# Side-chain substitutions in a minibinder against small nuclear ribonucleoprotein G

The site on small nuclear ribonucleoprotein G from Ascomycota poses a mixed chemical problem. Its strands present backbone groups that need hydrogen-bond partners, and its nonpolar side chains lie among arginines and aspartates. A binder has to cover the nonpolar surface while leaving the charges paired or solvated.

Target sequence: MAPAQPELKKYLDKRLFVQLNGSRQVVGVLRGYDVFLNIVLDEAFEEKDGGQKVPLGMVAIRGNSVVMLEALERIGGDDRR

Starting minibinder, 91 residues: GRRRLPVIGPEEIEKALEIAKEVAEEAKKEGYTKVRLMEYERDGEPVFSLNAYSSKDPDIAPLQAEFVFEGSKEDREEVAKRIEKVLAENQ

Co-folded model of the target and the binder:
């Protein structure tokens, strides 16, 4: 088994903002990932310069191209009383 | 959504391998450079996807096929290994 994985599991089925190399940005819902940190996004779109959004549908993104991931939805562990 | 995927069990692994062969062959015809297998869970079921990458956009690949594979963890590991072999043999 590979070493401890980054905790992508907590992002499953959440909308993510994904920053890629080359100032590319993709938003989509995380559906899966593998041991090489490739990820599958659903309902994805790429935000281009000038704010244009290009629909991508369901896509895989190479893990080595990902600079940063950020959830756009609340992650489990809400401490509200 | 009523998005239904082909469902393949461990006694039908040949269907999964046929899908992989077809995707690899189509990817060659379309000029893609590599097909990769990804595995994830969807609504508690394991899903495999096959994605073709190109030199024009090596970062983002549209899914070429996906299917639900029902089986144990060991079954999923076995089918994944066999799919990877098919992909390697067809690139």
């Amino acid at each position: 088994m590979a070493p401890a994985q980054p905790e992508l599991k907590k992002y499953l089925d959440k909308r993510l903002f994904v920053q890629l190399n080359g100032s590319r940005q993709v938003v989509g819902v995380l559906r899966g990932y593998d041991v090489f940190l490739n990820i599958v996004l659903d309902e994805a779109f790429e935000e281009k310069d000038g704010g244009q959004k290009v629909p991508l549908g369901m896509v895989a993104i190479r893990g080595n191209s990902v600079v940063m991931l950020e959830a756009l939805e609340r992650i489990g562990g809400d401490d509200r009383r | 959504g009523r998005r239904r995927l082909p469902v393949i069990g461990p006694e039908e692994i040949e269907k999964a391998l046929e899908i992989a062969k077809e995707v690899a062959e189509e990817a060659k015809k379309e000029g893609y450079t590599k097909v990769r297998l990804m595995e994830y869970e969807r609504d508690g079921e394991p899903v495999f996807s096959l994605n073709a990458y190109s030199s024009k956009d090596p970062d983002i690949a549209p899914l070429q096929a996906e299917f639900v594979f029902e089986g144990s963890k060991e079954d999923r590991e076995e089918v994944a290994k066999r799919i990877e072999k098919v992909l390697a043999e067809n690139q």

At the start, the binder's third strand pairs with a target strand, while its first two strands and a loop add side-chain contacts. Every structure and every effect on binding described here comes from computation, not experiment. Each variant is built on and compared with the incumbent, the best design so far. All substitutions are in the binder, and target residues are identified as such.

## M38→A, D57→N and I60→V

Combining M38→A, D57→N and I60→V greatly reduces predicted binding. In the starting design, first-strand M38 rests on target Y33, N38, I39 and V40, loop residue D57 forms a salt bridge with target R24, and third-strand I60 fits against target L20, R24, L56 and V59. The variant cannot be placed reliably. Shortening two nonpolar side chains and removing a charge could each contribute.

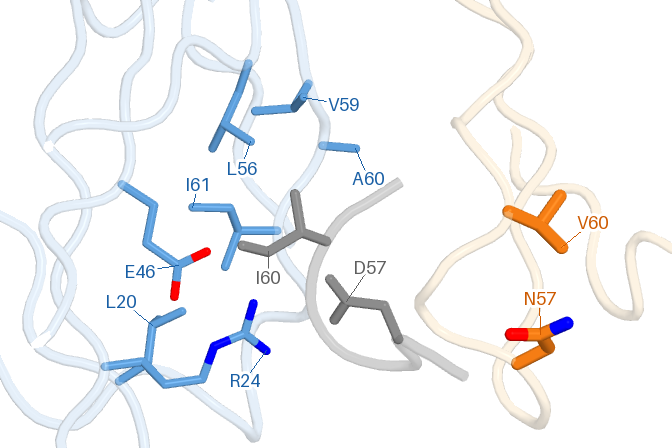
I60→V and D57→N are overlaid on the earlier pose near target L20, R24, L56 and V59, with old side chains gray, new ones orange and target residues blue. Throughout, dashed lines are the polar contacts of just the one model drawn; the description keeps to bonds found in a majority of the models.

## R36→H

With R36→H in the first strand, the modelled interface improves. R36 holds a positive charge close to target R62, whereas the shorter, mostly neutral histidine hydrogen-bonds to that residue. Exchanging repulsion for a polar contact probably explains the gain. This variant becomes the incumbent.

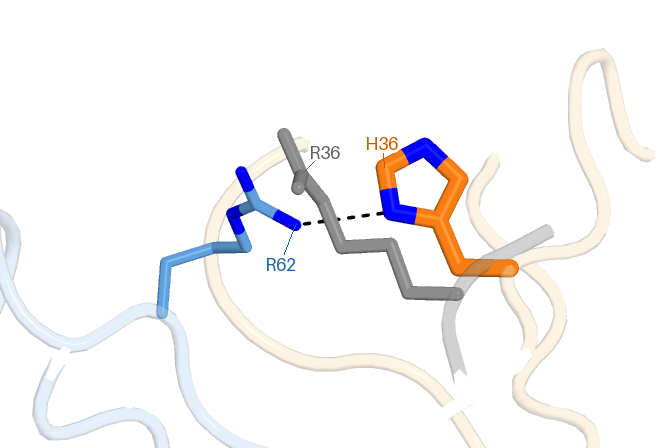
R36→H is shown beside target R62.

## Y40→R

The first-strand substitution Y40→R scores below the incumbent. Tyrosine covers target G32, Y33 and V40, while arginine lies against target R31 instead. Binder K34 also comes near the like charge of target R62, and binder L63 loses contact with target V40. An aromatic ring seems to suit this patch better than a flexible cation.

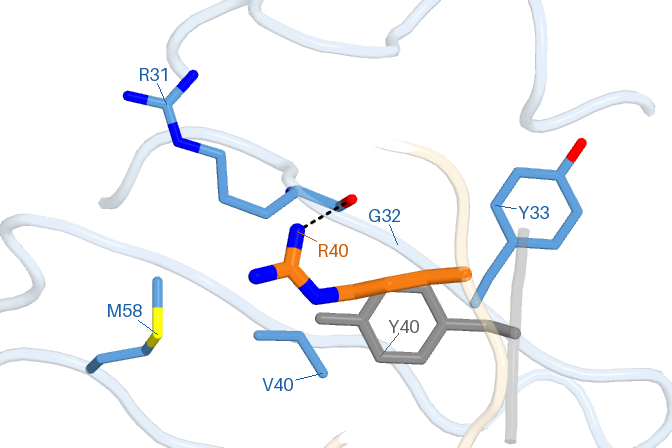
Y40→R is shown with target R31, G32, Y33 and V40.

## M38→H, R42→Q and D57→Y

The variant carrying M38→H, R42→Q and D57→Y comes out far behind in the prediction. H38 gives up methionine's contacts with target Y33, D34, N38 and V40, first-strand Q42 only grazes target R31, and Y57 loses the salt bridge to target R24. Binder I60 and L63 also shed contacts, although D59 gains one with target R62. This comparison alone cannot apportion the loss.

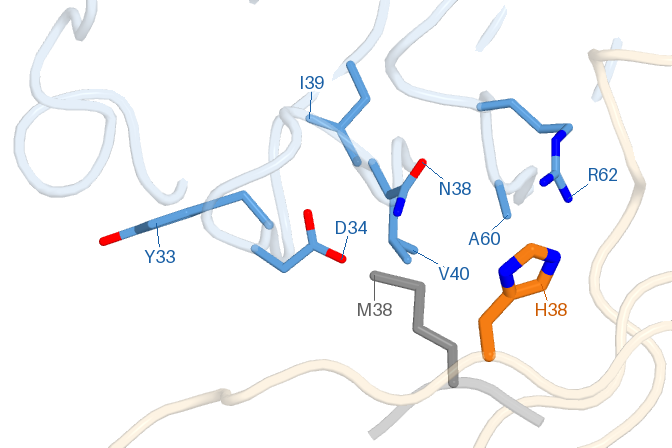
M38→H is shown among target Y33, D34, N38, V40, A60 and R62.

## M38→H

On its own, M38→H makes a much poorer predicted binder. Histidine keeps no consistent contact where methionine lies across target Y33, D34, N38 and V40, and binder L63 again parts from target V40. A rigid, polar ring apparently cannot replace the pliable thioether chain. This substitution could be enough to explain the preceding result.

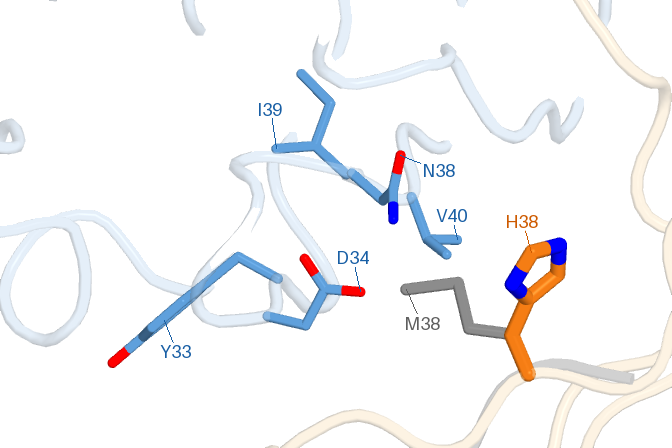
M38→H is shown against target Y33, D34, N38, I39 and V40.

## E66→D

After E66→D in the third strand, the modelled interface deteriorates sharply. E66 leans on target M58, and the variant has no dependable bound arrangement. Aspartate keeps the charge but is one methylene shorter, which may bring that charge to a less favorable spot. The contact alone does not explain so large an effect.

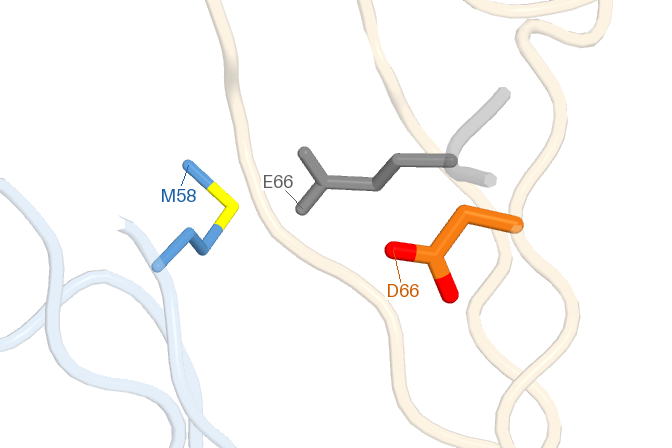
E66→D is shown next to target M58.

## G1→A, Y53→K and L63→A

Together, G1→A, Y53→K and L63→A score far below the incumbent. Terminal G1 only brushes target R31, but second-strand Y53 lies against target R62, and third-strand L63 covers target V40, M58, V59 and A60. The variant's placement is uncertain. Plausible causes are a lysine near the target arginine and the loss of nonpolar bulk, though neither is isolated.

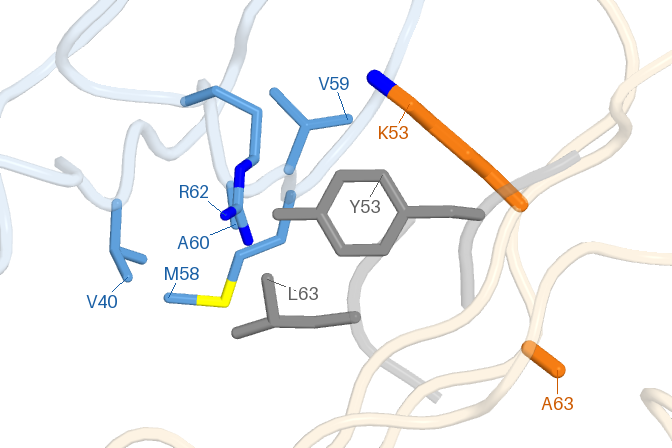
Y53→K and L63→A are overlaid on the earlier pose with target V40, M58, V59, A60 and R62.

## I60→L

Predicted binding is greatly reduced by I60→L. Isoleucine nestles among target L20, R24, L56 and V59, and its isomer yields no reliable complex. Because size and hydrophobicity hardly change, the likely cause is shape: isoleucine's β-branched side chain may both fit this cluster and support the third strand.

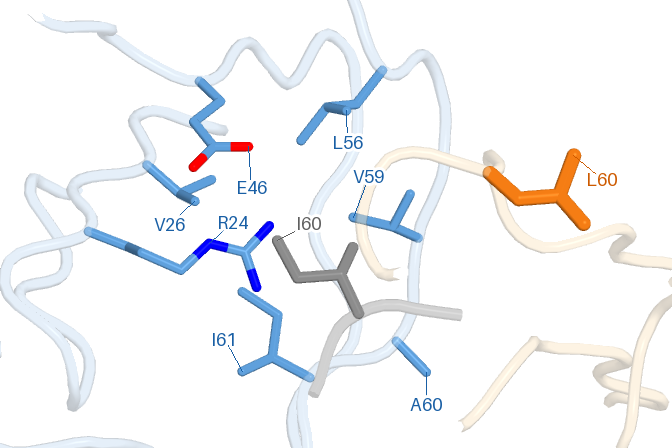
I60→L is overlaid on the earlier pose near target R24, V26, L56 and V59.

## L63→V

The L63→V variant comes out ahead in the prediction. Valine keeps the backbone hydrogen bond to target M58 and the contacts with target M58 and V59, but gives up those with target V40 and A60. Elsewhere, binder R2 settles against target R31. These contacts do not clearly explain the gain, which may reflect valine's preference for strands. V63 joins H36 in the incumbent.

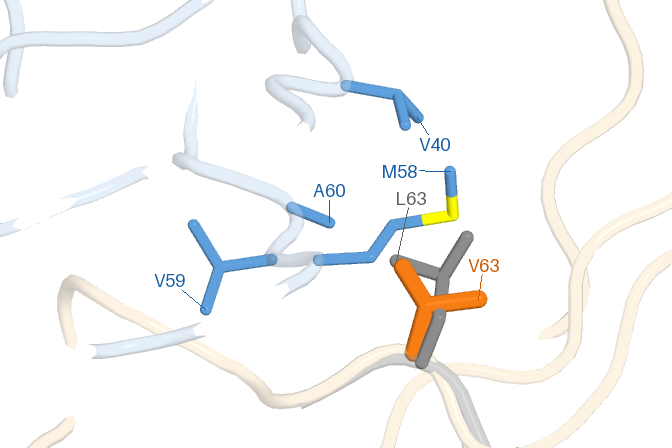
L63→V is shown with target V40, M58, V59 and A60.

## R42→Y

R42→Y leaves predicted binding essentially unchanged. The first-strand arginine forms a salt bridge with target D13 but also lies against the positive charge of target R31. Tyrosine instead touches and hydrogen-bonds to target D13. The lost attraction and relieved repulsion may roughly cancel, and R42 is retained.

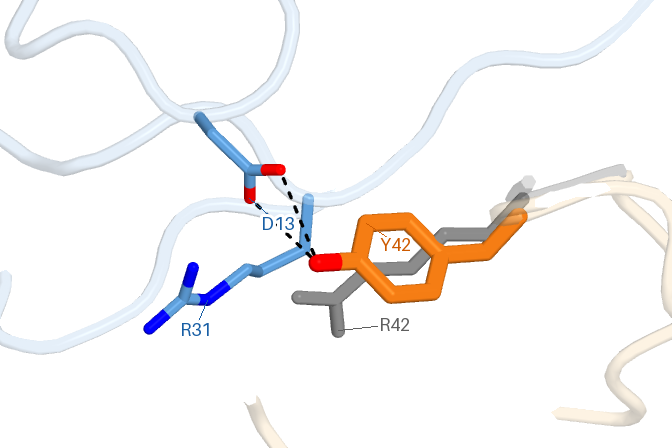
R42→Y is shown beside target D13 and R31.

## N51→Y

In the second strand, N51→Y gives a poorer predicted binder. Both side chains contact target A60, but in the variant binder Y40 leaves target Y33 and V40 for target R31. The added ring may therefore act indirectly, by disturbing the fit of the neighboring strand.

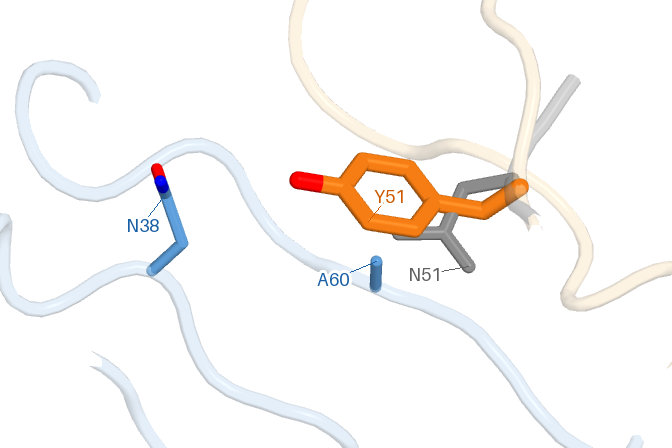
N51→Y is shown near target N38 and A60.

## R2→M, R42→Y and E66→M

A variant with R2→M, R42→Y and E66→M scores about level with the incumbent. M2, in the N-terminal loop, keeps contact with target R31 without the like charge. Y42 trades the salt bridge to target D13 for a hydrogen bond, and M66 rests on target M58 as glutamate does. Removing positive charge around target R31 brings no net gain in this combination, and none of the substitutions is kept.

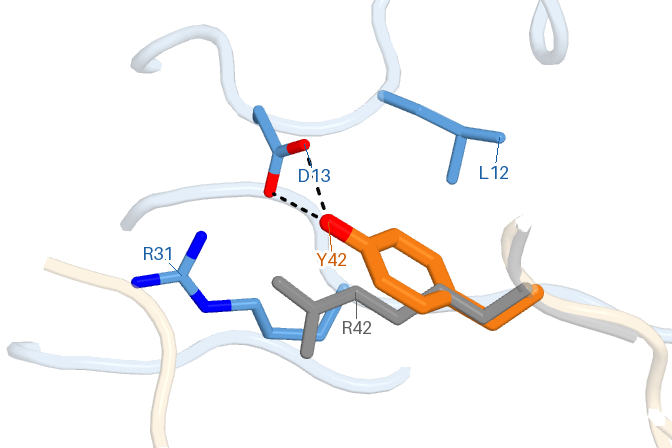
R42→Y is shown with target L12, D13 and R31.

## A61→G, P62→K and E66→N

With A61→G, P62→K and E66→N, all in the third strand, predicted binding is improved. G61 preserves the backbone hydrogen bond to target A60. K62, like the proline, has only glancing contact, and N66 largely withdraws from target M58. Binder H36 regains its hydrogen bond to target R62, which is absent from the incumbent's model.

Replacing proline restores a backbone NH and may let the strand settle more favorably, but no single substitution can be credited. All three pass into the new incumbent.

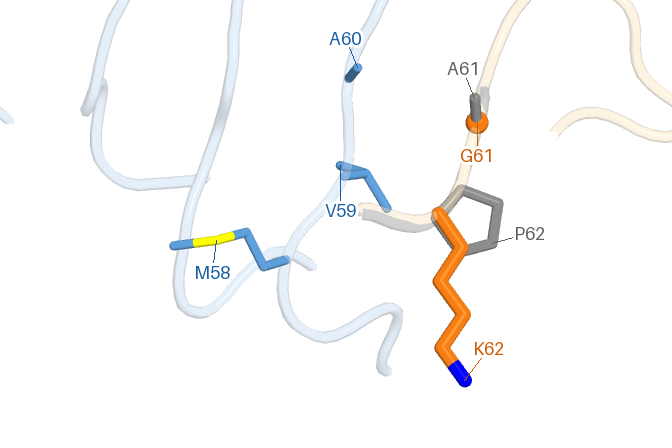
A61→G and P62→K are shown alongside target M58, V59 and A60.

## R2→Q

The modelled interface is about as good after R2→Q as before. In this incumbent R2 only skims target R31, and glutamine makes similarly faint contact with target D13 and R31. The loop position appears to contribute little, and the substitution is not kept.

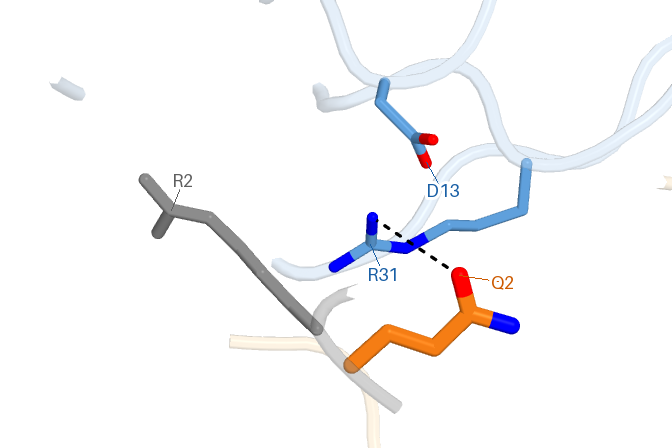
R2→Q is shown near target D13 and R31.

## R2→M

R2→M alone comes out roughly even in the prediction. Methionine, like arginine, scarcely reaches target R31, so its nonpolar chain probably finds little surface to bury. The incumbent stands.

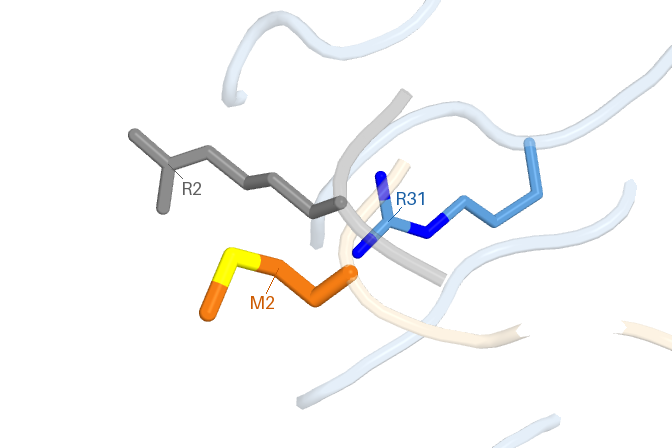
R2→M is shown beside target R31.

## R2→E

Reversing the charge with R2→E leaves predicted binding about the same. Glutamate could in principle pair with target R31, but it makes no lasting contact with the target. Positive, neutral and negative side chains thus fare alike here, and R2 remains.

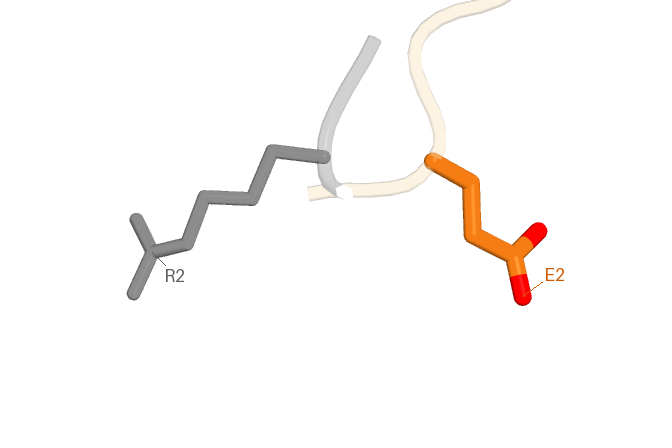
R2→E is shown with the old binder overlaid on the new pose and no target residue near enough to draw.

## K62→Q

The third-strand substitution K62→Q scores on a par with the incumbent. Lysine grazes target M58, whereas glutamine hydrogen-bonds to the backbone of target L56. The new bond may simply replace bonds to water, leaving little net benefit. K62 is retained.

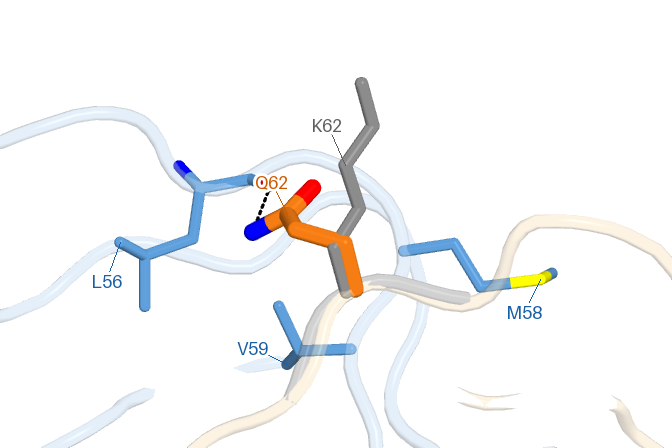
K62→Q is shown with target L56, M58 and V59.

## R42→S

Predicted binding is effectively unchanged by R42→S. Arginine forms a salt bridge with target D13 and a hydrogen bond to the backbone of target R31, while serine only brushes the latter residue. As with tyrosine, relief of like-charge repulsion may offset the lost bonds. The incumbent keeps R42.

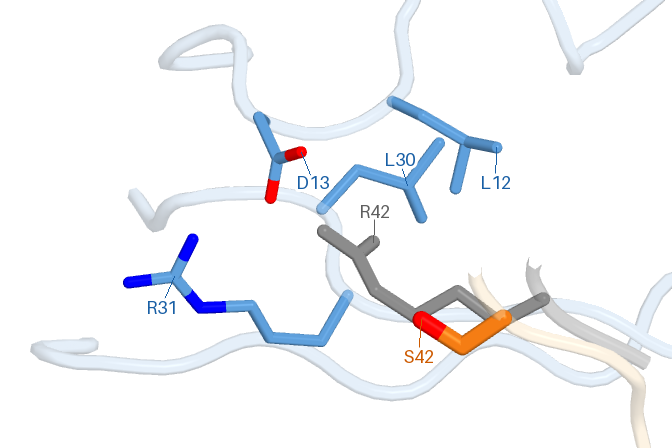
R42→S is shown among target L12, D13, L30 and R31.

## Y40→F, G61→A and K62→A

When Y40→F, G61→A and K62→A are combined, the modelled interface deteriorates. F40 retains the ring's contacts with target G32, Y33 and D34 and adds target V40. A61 keeps the backbone bond to target A60, and A62 remains peripheral.

Binder V63 gains contact with target A60, but H36 loses its bond to target R62 and M38 loses contact with target I39. These indirect losses may outweigh the gains, although they cannot be traced to one substitution. The variant is set aside.

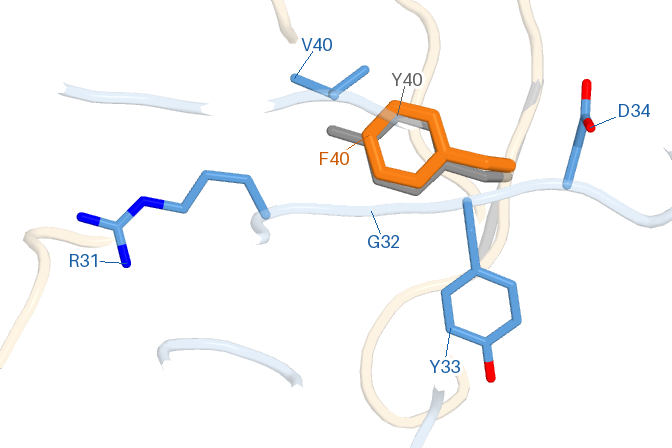
Y40→F is shown against target G32, Y33, D34 and V40.

## The resulting design

The best design overall carries R36→H, A61→G, P62→K, L63→V and E66→N. It is a far better predicted binder than the starting design, and its interface is modelled with confidence.

Final sequence: GRRRLPVIGPEEIEKALEIAKEVAEEAKKEGYTKVHLMEYERDGEPVFSLNAYSSKDPDIGKVQANFVFEGSKEDREEVAKRIEKVLAENQ

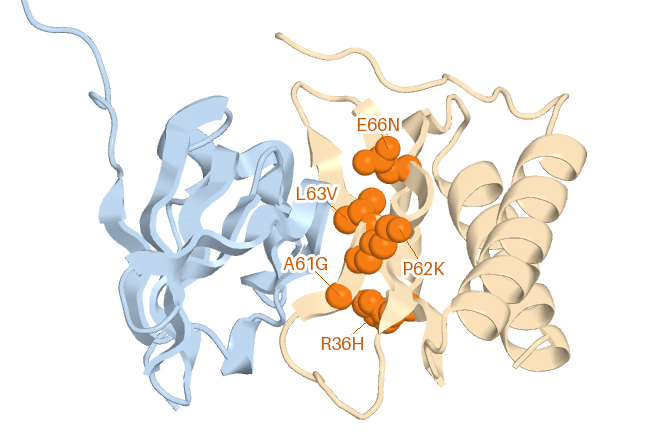
The final complex is shown with the target pale blue, the binder pale orange and the side chains that differ from the start as orange spheres.

## What the target wants from a binder

The predictions favor a binder that pairs with the target backbone, through binder positions 59, 61 and 63 to target R62, A60 and M58, and supports that pairing with well-shaped nonpolar side chains. Methionine suits position 38, over target Y33 and V40, and isoleucine suits position 60, among target L20, L56 and V59. Valine is preferred to leucine at 63, and tyrosine to arginine at 40. G61, K62 and N66 are favored as a set.

Around this core, the predictions prefer histidine to arginine at position 36, opposite target R62. The best model also keeps Y53 against that arginine and D57 and D59 paired with target R24, though their separate contributions are untested. Positions 2 and 42 accept varied chemistry, and 62 accepts glutamine.

The substitutions to avoid, judging by predicted binding, are histidine at 38, leucine at 60, aspartate at 66 and, less severely, arginine at 40 and tyrosine at 51. Chemical similarity is an unreliable guide at this site, since two of the most conservative substitutions are among the most costly in the prediction.